Biochemist: The target is a gamma-glutamylcyclotransferase AIG2-like domain-containing protein from Cyanobacteriota.

Target sequence: MSSDALCYLFVYGTLKPGERAFASLCEPFAIAAQPAQTIGRLYHLSLGYPAMTTEPGWVQGVLLTLGNTDALVAIDAFEEYYSDRPQSSEYQRSLQTIYDLNQCRLERAWVYTMSLEQVNSSGGLWLPQGYWTEALIL

Starting nanobody, numbered sequentially: QVQLVESGGGLVQPGGSLRLSCAASGFTLEDYIVNWYRQVPGQGLEWVTSIFRGGKTVYADSVKGRFTVSRDNPKSTVSLQMNSLKPEDTGVYYCMAMTRSPYAPTHWGQGTQVTVSS

This is the structural model for those sequences.
Amino acid sequence: MSSDALCYLFVYGTLKPGERAFASLCEPFAIAAQPAQTIGRLYHLSLGYPAMTTEPGWVQGVLLTLGNTDALVAIDAFEEYYSDRPQSSEYQRSLQTIYDLNQCRLERAWVYTMSLEQVNSSGGLWLPQGYWTEALIL
Amino acid sequence: QVQLVESGGGLVQPGGSLRLSCAASGFTLEDYIVNWYRQVPGQGLEWVTSIFRGGKTVYADSVKGRFTVSRDNPKSTVSLQMNSLKPEDTGVYYCMAMTRSPYAPTHWGQGTQVTVSS
Repeated sequence: MSSDALCYLFVYGTLKPGERAFASLCEPFAIAAQPAQTIGRLYHLSLGYPAMTTEPGWVQGVLLTLGNTDALVAIDAFEEYYSDRPQSSEYQRSLQTIYDLNQCRLERAWVYTMSLEQVNSSGGLWLPQGYWTEALIL
Repeated sequence: QVQLVESGGGLVQPGGSLRLSCAASGFTLEDYIVNWYRQVPGQGLEWVTSIFRGGKTVYADSVKGRFTVSRDNPKSTVSLQMNSLKPEDTGVYYCMAMTRSPYAPTHWGQGTQVTVSS
């Protein structure tokens, strides 16, 4: 392993363990994974994948500990996040407090979010339980 | 018929080069992320590199500077140029194509053997 610092990422959709993108984008870098939640609202988009906003609410997901920051380069490309062109990005990436299932603070982690405006224009349907899995669309 | 097929594997001496190809038939790779994995004897699958729909590439530390992945969307192919090969690069190499959307299925190739031995 290189001397890169640890990286924390909260995932709630296709990047979660057991979902379609985990094995290629997260698993090669993952040191740890645990159930977690964060503040926001979760939506299912018409193209079949989810997005969360920073609106009040709870989003259920997984806190990943990643062994180096090259993981974020790959995941940014997957999420179409361009740090130099945020207005051209599909998702934004920012740090947010992550909690365990008892709402106790675990860590600050990167989270990919959308604005509510973009969620609405992408056909977003609110998920009141704050939980997404691919089985919801099958 | 929809399939993804690797080719270009073989036996090569340490320090040599190989060029692998991954070709799609029955679908186009243009909207897909293409991943290369390898399976080394006695170990599970190891991610090697990814190339994204916009051409961005990412490499595992063990292959950076030696391997180059590229795509040719009109031909629905992805190539993996492997230079300065080492015995630890020996394994079965698989390509896998996926999109972000669960509505598009993932596709795996059958694998191609690469053996690096003196």

Structural biologist: The structures here are computed, so every effect on binding is a prediction, not a measurement.

Biochemist: The first candidate is F52->V/R53->Q/Y103->F. In the binder's CDR2, F52 rests against target L25, A74, A77 and F78, and R53 forms a salt bridge with target E80. In CDR3, Y103 touches target L47, G48 and I137. Is this combination beneficial?

Structural biologist: No, it is predicted to be detrimental, so the starting design remains the incumbent. No reliable binding pose emerges. Losing an aromatic ring, a charge or a hydroxyl could each matter, but their effects cannot be separated.

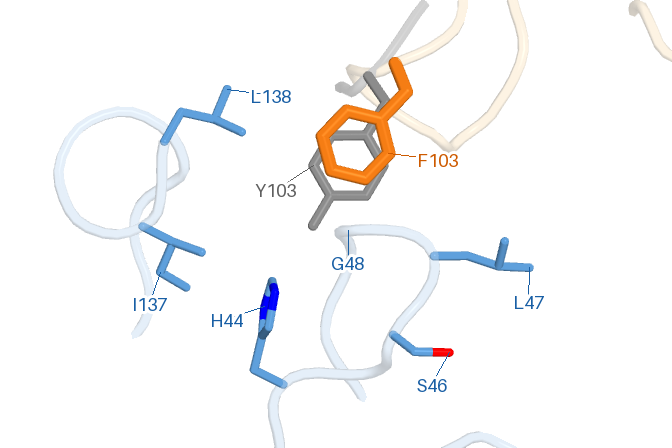
Y103->F with target H44, S46, L47, G48, I137 and L138, showing the old side chain in gray, the new in orange and target residues in blue. The close-ups each come from a single predicted structure, whose polar contacts are dashed; the discussion ignores those that don't recur across predictions.

Biochemist: In CDR3, T99 hydrogen-bonds through its backbone to target R20. Is T99->W better, worse or the same for binding?

Structural biologist: Worse, by prediction. The nanobody cannot be placed with confidence, perhaps because the bulky indole disturbs the loop's shape.

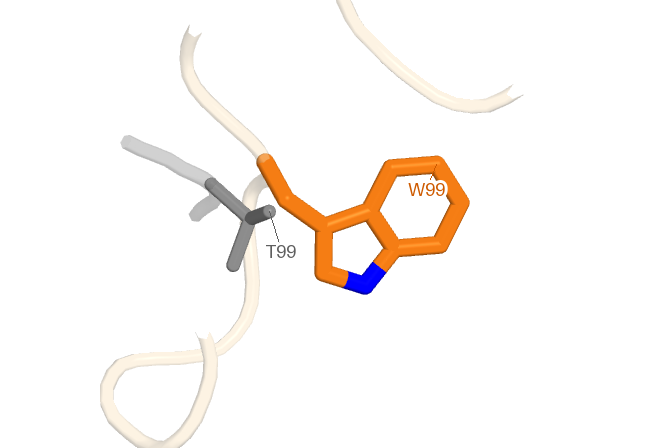
T99->W, with no target residue near enough to draw.

Biochemist: Next is I33->M/P102->V/A104->L. In CDR1, I33 touches target F78. In CDR3, P102 contacts target R20, G48, W132, E134 and I137, and both its backbone and that of binder A104 hydrogen-bond to R20. Has binding improved?

Structural biologist: Yes, predicted binding has improved greatly, making this the incumbent. Binder M33 and L104 keep their predecessors' contacts. V102 makes a backbone-to-backbone hydrogen bond with target G48 and lies against G48, W132, E134 and L138, while binder Y103 gains a hydrogen bond to target H44. Replacing proline frees a backbone NH, which may help, though no substitution can be credited alone.

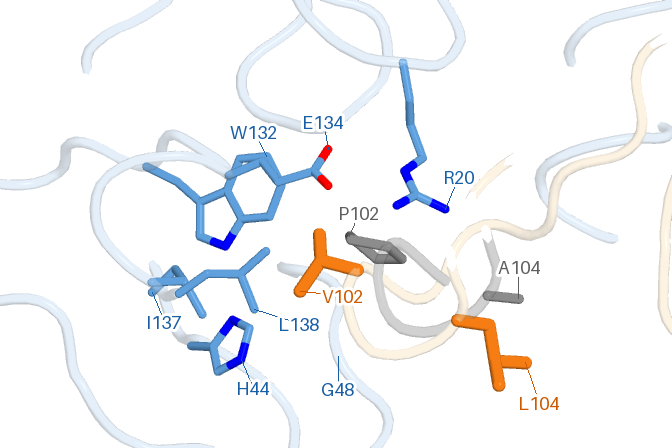
P102->V/A104->L with target R20, H44, G48, W132, E134, I137 and L138.

Biochemist: Would R53->Y, which replaces the binder's salt-bridge partner for target E80, be preferred over the incumbent?

Structural biologist: No, the incumbent is predicted to bind better. The tyrosine only grazes target A77 and F78, probably a poor exchange for a charge pair.

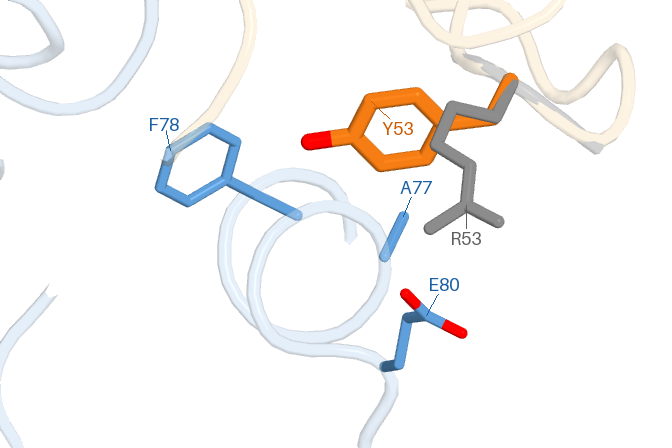
R53->Y with target A77, F78 and E80.

Biochemist: Binder Y103 now hydrogen-bonds to target H44 and leans on L47, G48 and L138. Can Y103->M be regarded as beneficial?

Structural biologist: No, it is modelled as detrimental. Methionine retains only the contact with target G48, suggesting that a flexible chain cannot replace the flat ring and its hydroxyl.

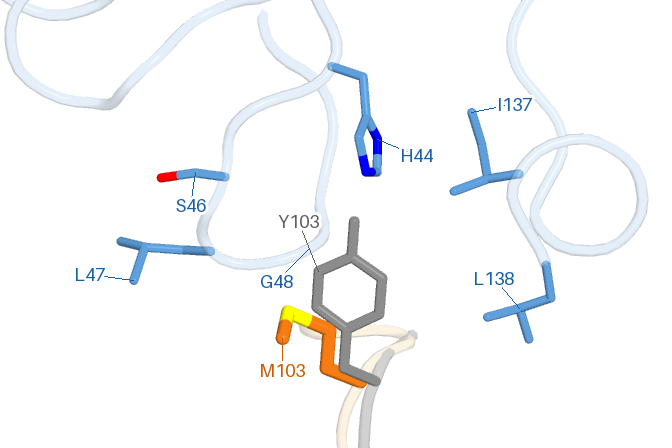
Y103->M with target H44, S46, L47, G48, I137 and L138.

Biochemist: T99->S removes a methyl group from a binder residue whose backbone bonds to target R20. Is that better, worse or the same?

Structural biologist: Better in the predictions, and it is carried forward. The backbone bond persists, and binder N35 and Y37 hydrogen-bond to the side chain of target S24, with Y37 leaving that residue's backbone. Binder W47 and V58 lose contact with target P28 and A74, respectively. The smaller residue may let the nanobody settle differently.

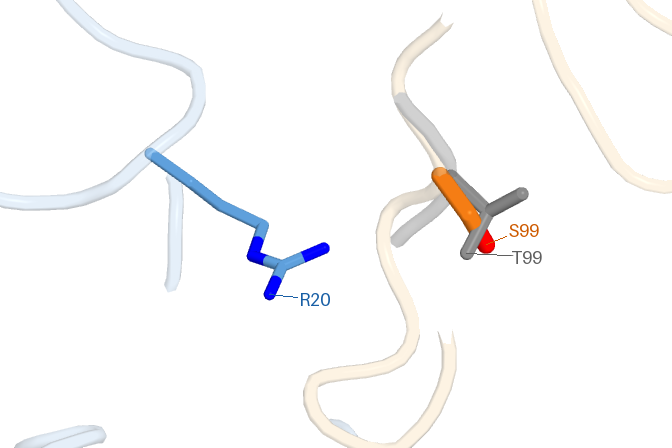
T99->S with target R20.

Biochemist: Y103->W enlarges the binder ring that meets target H44, L47, G48 and L138. Does binding improve over the incumbent?

Structural biologist: No, predicted binding declines sharply. Tryptophan keeps the packing, but hydrogen-bonds to the backbone of target S46 instead of to H44. Methionine also loses the H44 bond, so tyrosine's hydroxyl may be particularly well placed.

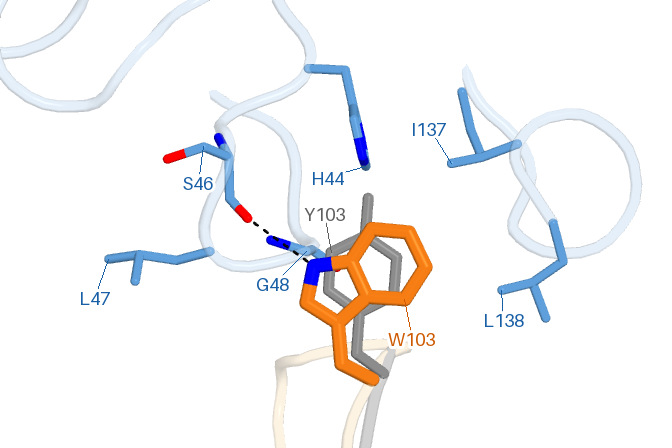
Y103->W with target H44, S46, L47, G48, I137 and L138.

Biochemist: Consider R53->A/S99->L/L104->R. Binder R53 pairs with target E80, while the other two positions bond through their backbones to target R20. Would this candidate be preferred?

Structural biologist: No, the incumbent is expected to bind far better. Both backbone bonds survive, but A53 has no lasting contact, and the hydrogen bonds to target S24 disappear. The missing salt bridge, a larger residue at 99 and a positive charge near target R20 are all plausible causes.

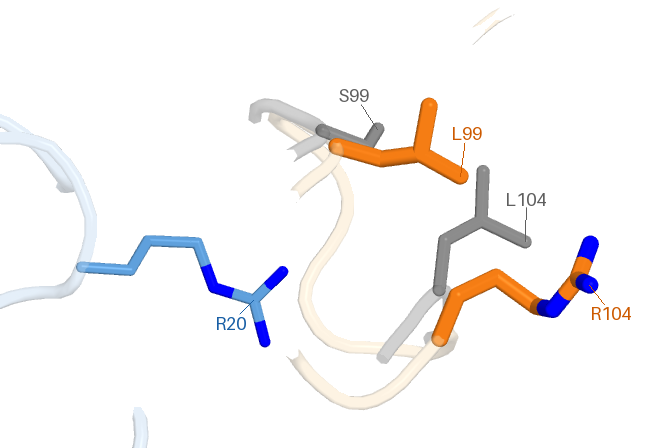
S99->L/L104->R with target R20.

Biochemist: In CDR3, R100 forms salt bridges with target E80 and E90, lies against Y49 and F78, and hydrogen-bonds to the F78 backbone. Is R100->L beneficial for engaging the target?

Structural biologist: No, it is predicted to be highly detrimental, with no dependable pose. Leucine offers neither charge nor side-chain hydrogen bonds, which this acidic patch probably requires.

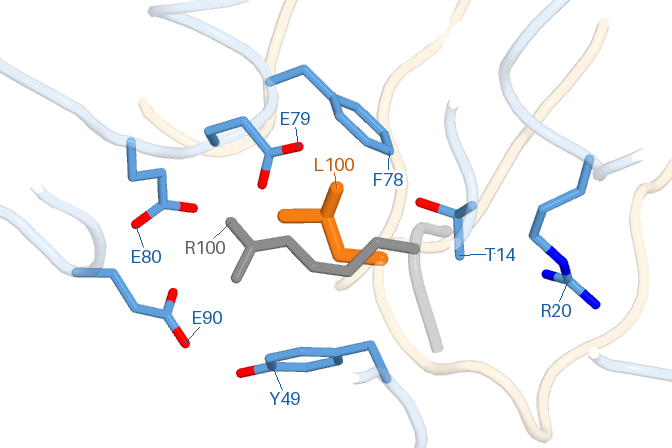
R100->L laid onto the incumbent's pose, with target R20, Y49, F78, E79, E80 and E90.

Biochemist: Binder S101 hydrogen-bonds to the backbone of target L47, and through its own backbone to target R20. Is S101->V better, worse or the same?

Structural biologist: Far worse, as computed, and the pose becomes uncertain. Valine removes the hydroxyl and adds a branch, either of which could unsettle this stretch of CDR3.

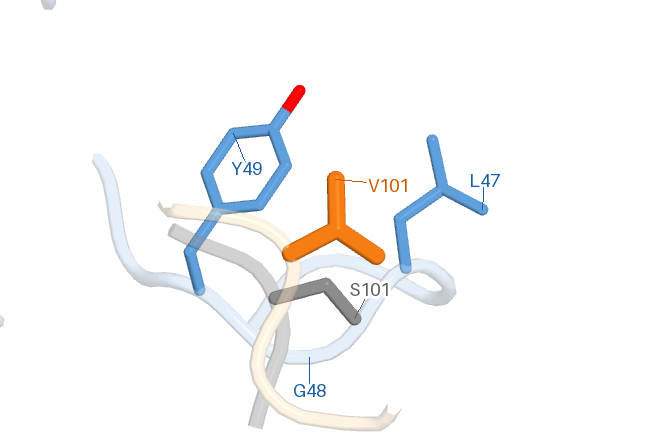
S101->V with target L47, G48 and Y49.

Biochemist: R53->Y returns, now with serine at binder position 99. The arginine it replaces still pairs with target E80. Has binding improved in this setting?

Structural biologist: No, modelled binding has declined steeply. Tyrosine hydrogen-bonds to the backbone of target F78 and touches E80, but those contacts apparently cannot make up for the charge.

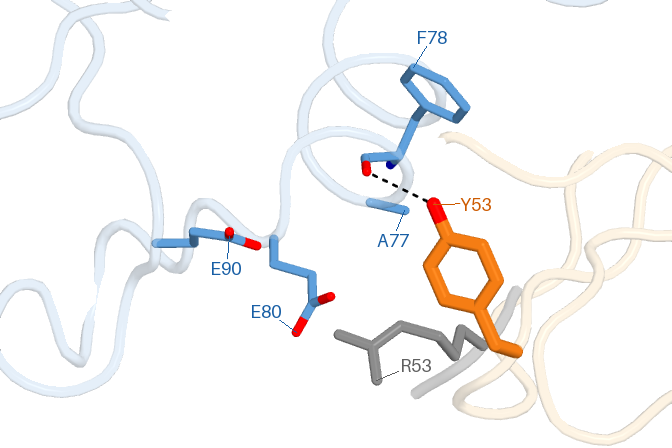
R53->Y with target A77, F78, E80 and E90.

Biochemist: S99->G/R100->F/L104->G replaces two residues whose backbones bond to target R20, plus the arginine that meets target Y49, F78, E80 and E90. Would it be preferred?

Structural biologist: No, the incumbent binds far better by prediction. No trustworthy pose is found. Losing the arginine could suffice, judging from R100->L, although the glycines may also loosen the loop.

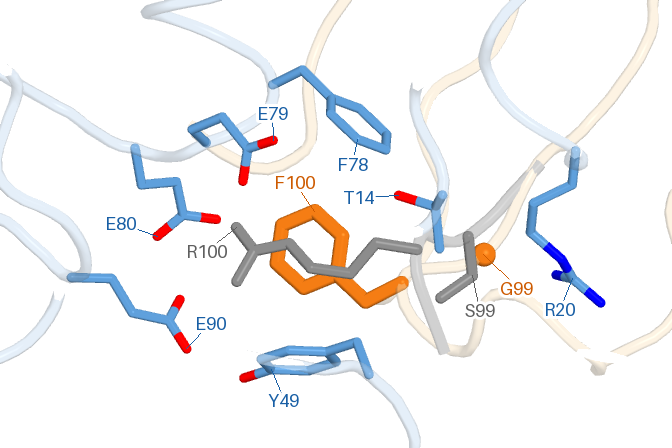
S99->G/R100->F laid onto the incumbent's pose, with target R20, Y49, F78, E79, E80 and E90.

Biochemist: Can S99->L on its own be regarded as beneficial, given that the serine contacts target R20 through its backbone?

Structural biologist: No, it is computed to be strongly detrimental. That bond stays and some packing is gained elsewhere, but binder N35 and Y37 lose their hydrogen bonds to target S24. Together with the tryptophan and serine results, this suggests that bulk at 99 alters how the nanobody sits.

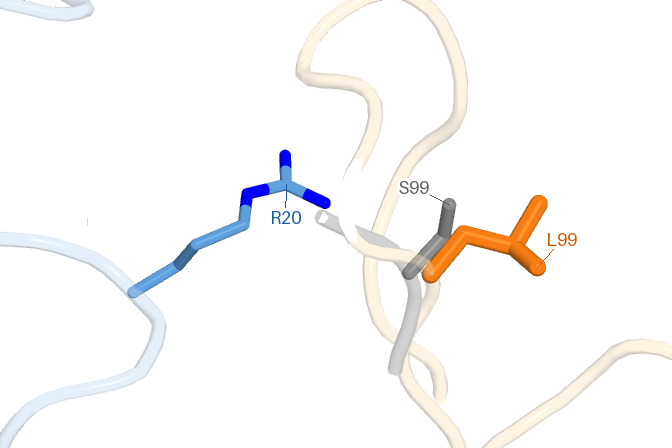
S99->L with target R20.

Biochemist: F52->Y adds a hydroxyl to the binder ring lying on target L25, A74, A77 and F78. Is it better, worse or the same?

Structural biologist: Better, as predicted binding goes, and it becomes the incumbent. The pose shifts: Y52 lies against target A77, E80 and Y82 and hydrogen-bonds to the Y81 backbone. Binder M33 gains contact with target A77, and the side-chain bonds to target S24 give way to one between binder Y37 and the S24 backbone. The hydroxyl plausibly lets the ring occupy a more polar site.

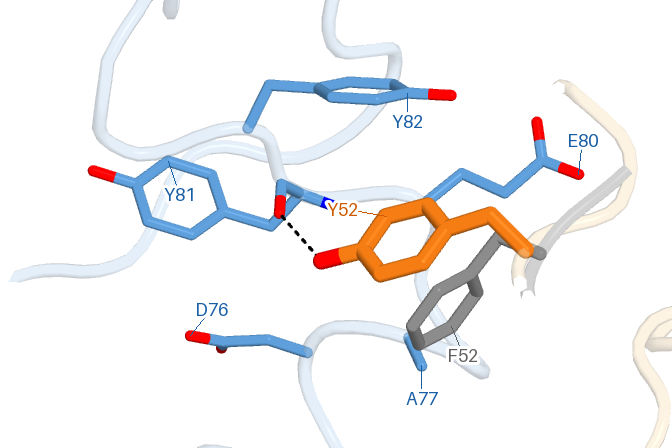
F52->Y with the old binder laid onto the new pose, beside target D76, A77, E80, Y81 and Y82.

Biochemist: In this pose, binder S101 only brushes target R20, L47 and Y49. Does S101->T improve binding?

Structural biologist: No, predicted binding declines. Threonine rests against target L47, which does not explain the loss. Since valine also fares poorly, branching near the backbone may be unwelcome.

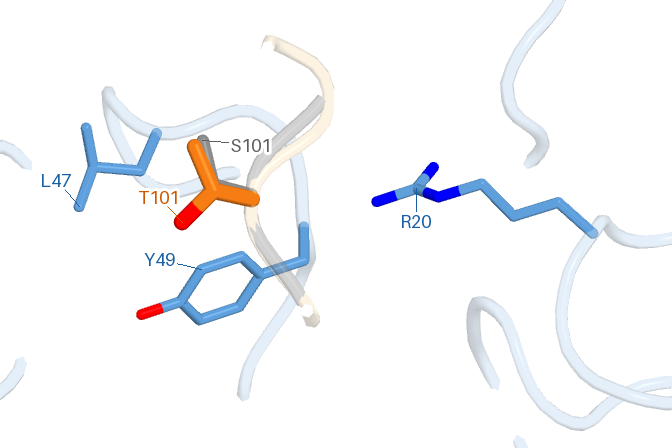
S101->T with target R20, L47 and Y49.

Biochemist: Binder R100 now touches target Y49, F78, E79 and Y91, pairs with E90, and hydrogen-bonds to the F78 and E79 backbones, while its own backbone bonds to target R20. Would R100->K be preferred?

Structural biologist: No, the incumbent is modelled to bind far better. Lysine keeps the packing and salt bridge but loses those hydrogen bonds, and neighboring CDR3 bonds rearrange. Charge alone seems insufficient, perhaps because arginine's broad guanidinium group can reach several partners at once.

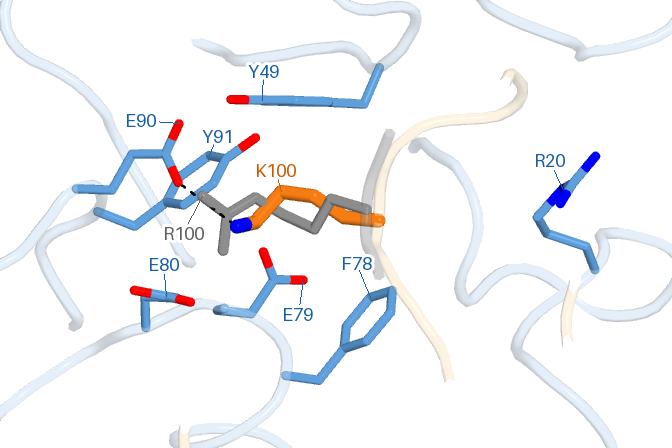
R100->K with target R20, Y49, F78, E79, E80, E90 and Y91.

Biochemist: T106, in CDR3, has no consistent contact with the target. Is T106->N beneficial?

Structural biologist: No, the prediction is that it is very detrimental. Asparagine hydrogen-bonds to target R20, but the pose moves. Despite other new contacts, binder M33, Y37 and W47 lose interactions with target A77, the S24 backbone and F29, respectively. The rearrangement may cost more than the new bond provides.

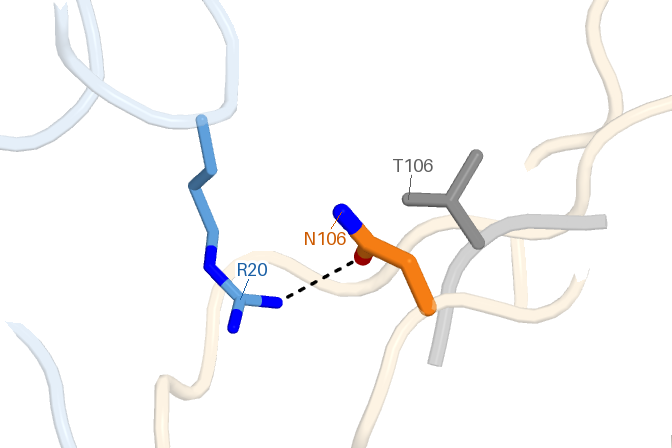
T106->N with target R20.

Biochemist: K56->H/R100->K/T106->N combines those two substitutions with one in CDR2, where K56 touches target Y82 and forms a salt bridge with D84. Is it better, worse or the same?

Structural biologist: Far worse for predicted binding, again with a shifted pose. H56 makes no stable contact, K100 pairs with target E79 and E90, and N106 bonds to target R20. The latter two substitutions are each damaging alone, so histidine's share is unclear.

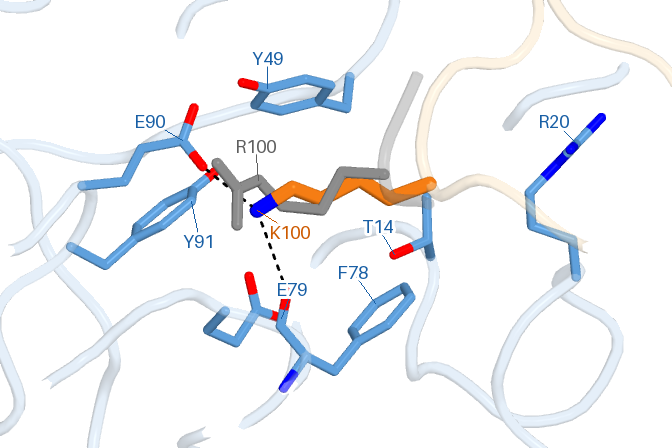
R100->K in the combined candidate, with target T14, R20, Y49, F78, E79, E90 and Y91.

Biochemist: Which design is best overall?

Structural biologist: The one carrying I33->M/F52->Y/T99->S/P102->V/A104->L. Its interface is confidently modelled, and it is predicted to bind far better than the start.

Final sequence: QVQLVESGGGLVQPGGSLRLSCAASGFTLEDYMVNWYRQVPGQGLEWVTSIYRGGKTVYADSVKGRFTVSRDNPKSTVSLQMNSLKPEDTGVYYCMAMSRSVYLPTHWGQGTQVTVSS

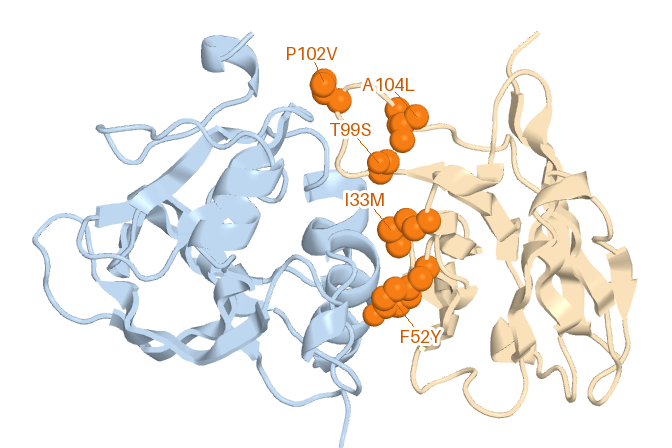
The whole final complex, with the target pale blue, the binder pale orange and side chains that differ from the start as orange spheres.

Biochemist: What does this target want from a binder?

Structural biologist: The predictions favor positive side chains facing its acidic residues: arginine at binder position 100, reaching target E90 and nearby backbone groups, and arginine at 53, pairing with target E80. Binder K56 meets target D84, though its contribution is never isolated.

They also favor tyrosine at 52 and 103, where a ring can pack while offering a hydroxyl, and small serines at 99 and 101. Binder M33, V102 and L104 are supported as a group. Around these, binder M98 covers target L25 and F78, while framework residues Y37 and W47 engage the target helices bearing S24, F29 and V73.

They argue against removing either arginine, even for lysine at 100, and against bulk at 99, branching at 101, methionine or tryptophan at 103, and asparagine at 106. A new hydrogen bond accompanies both gains and losses in predicted binding, so it has to be judged alongside what happens to the rest of the interface.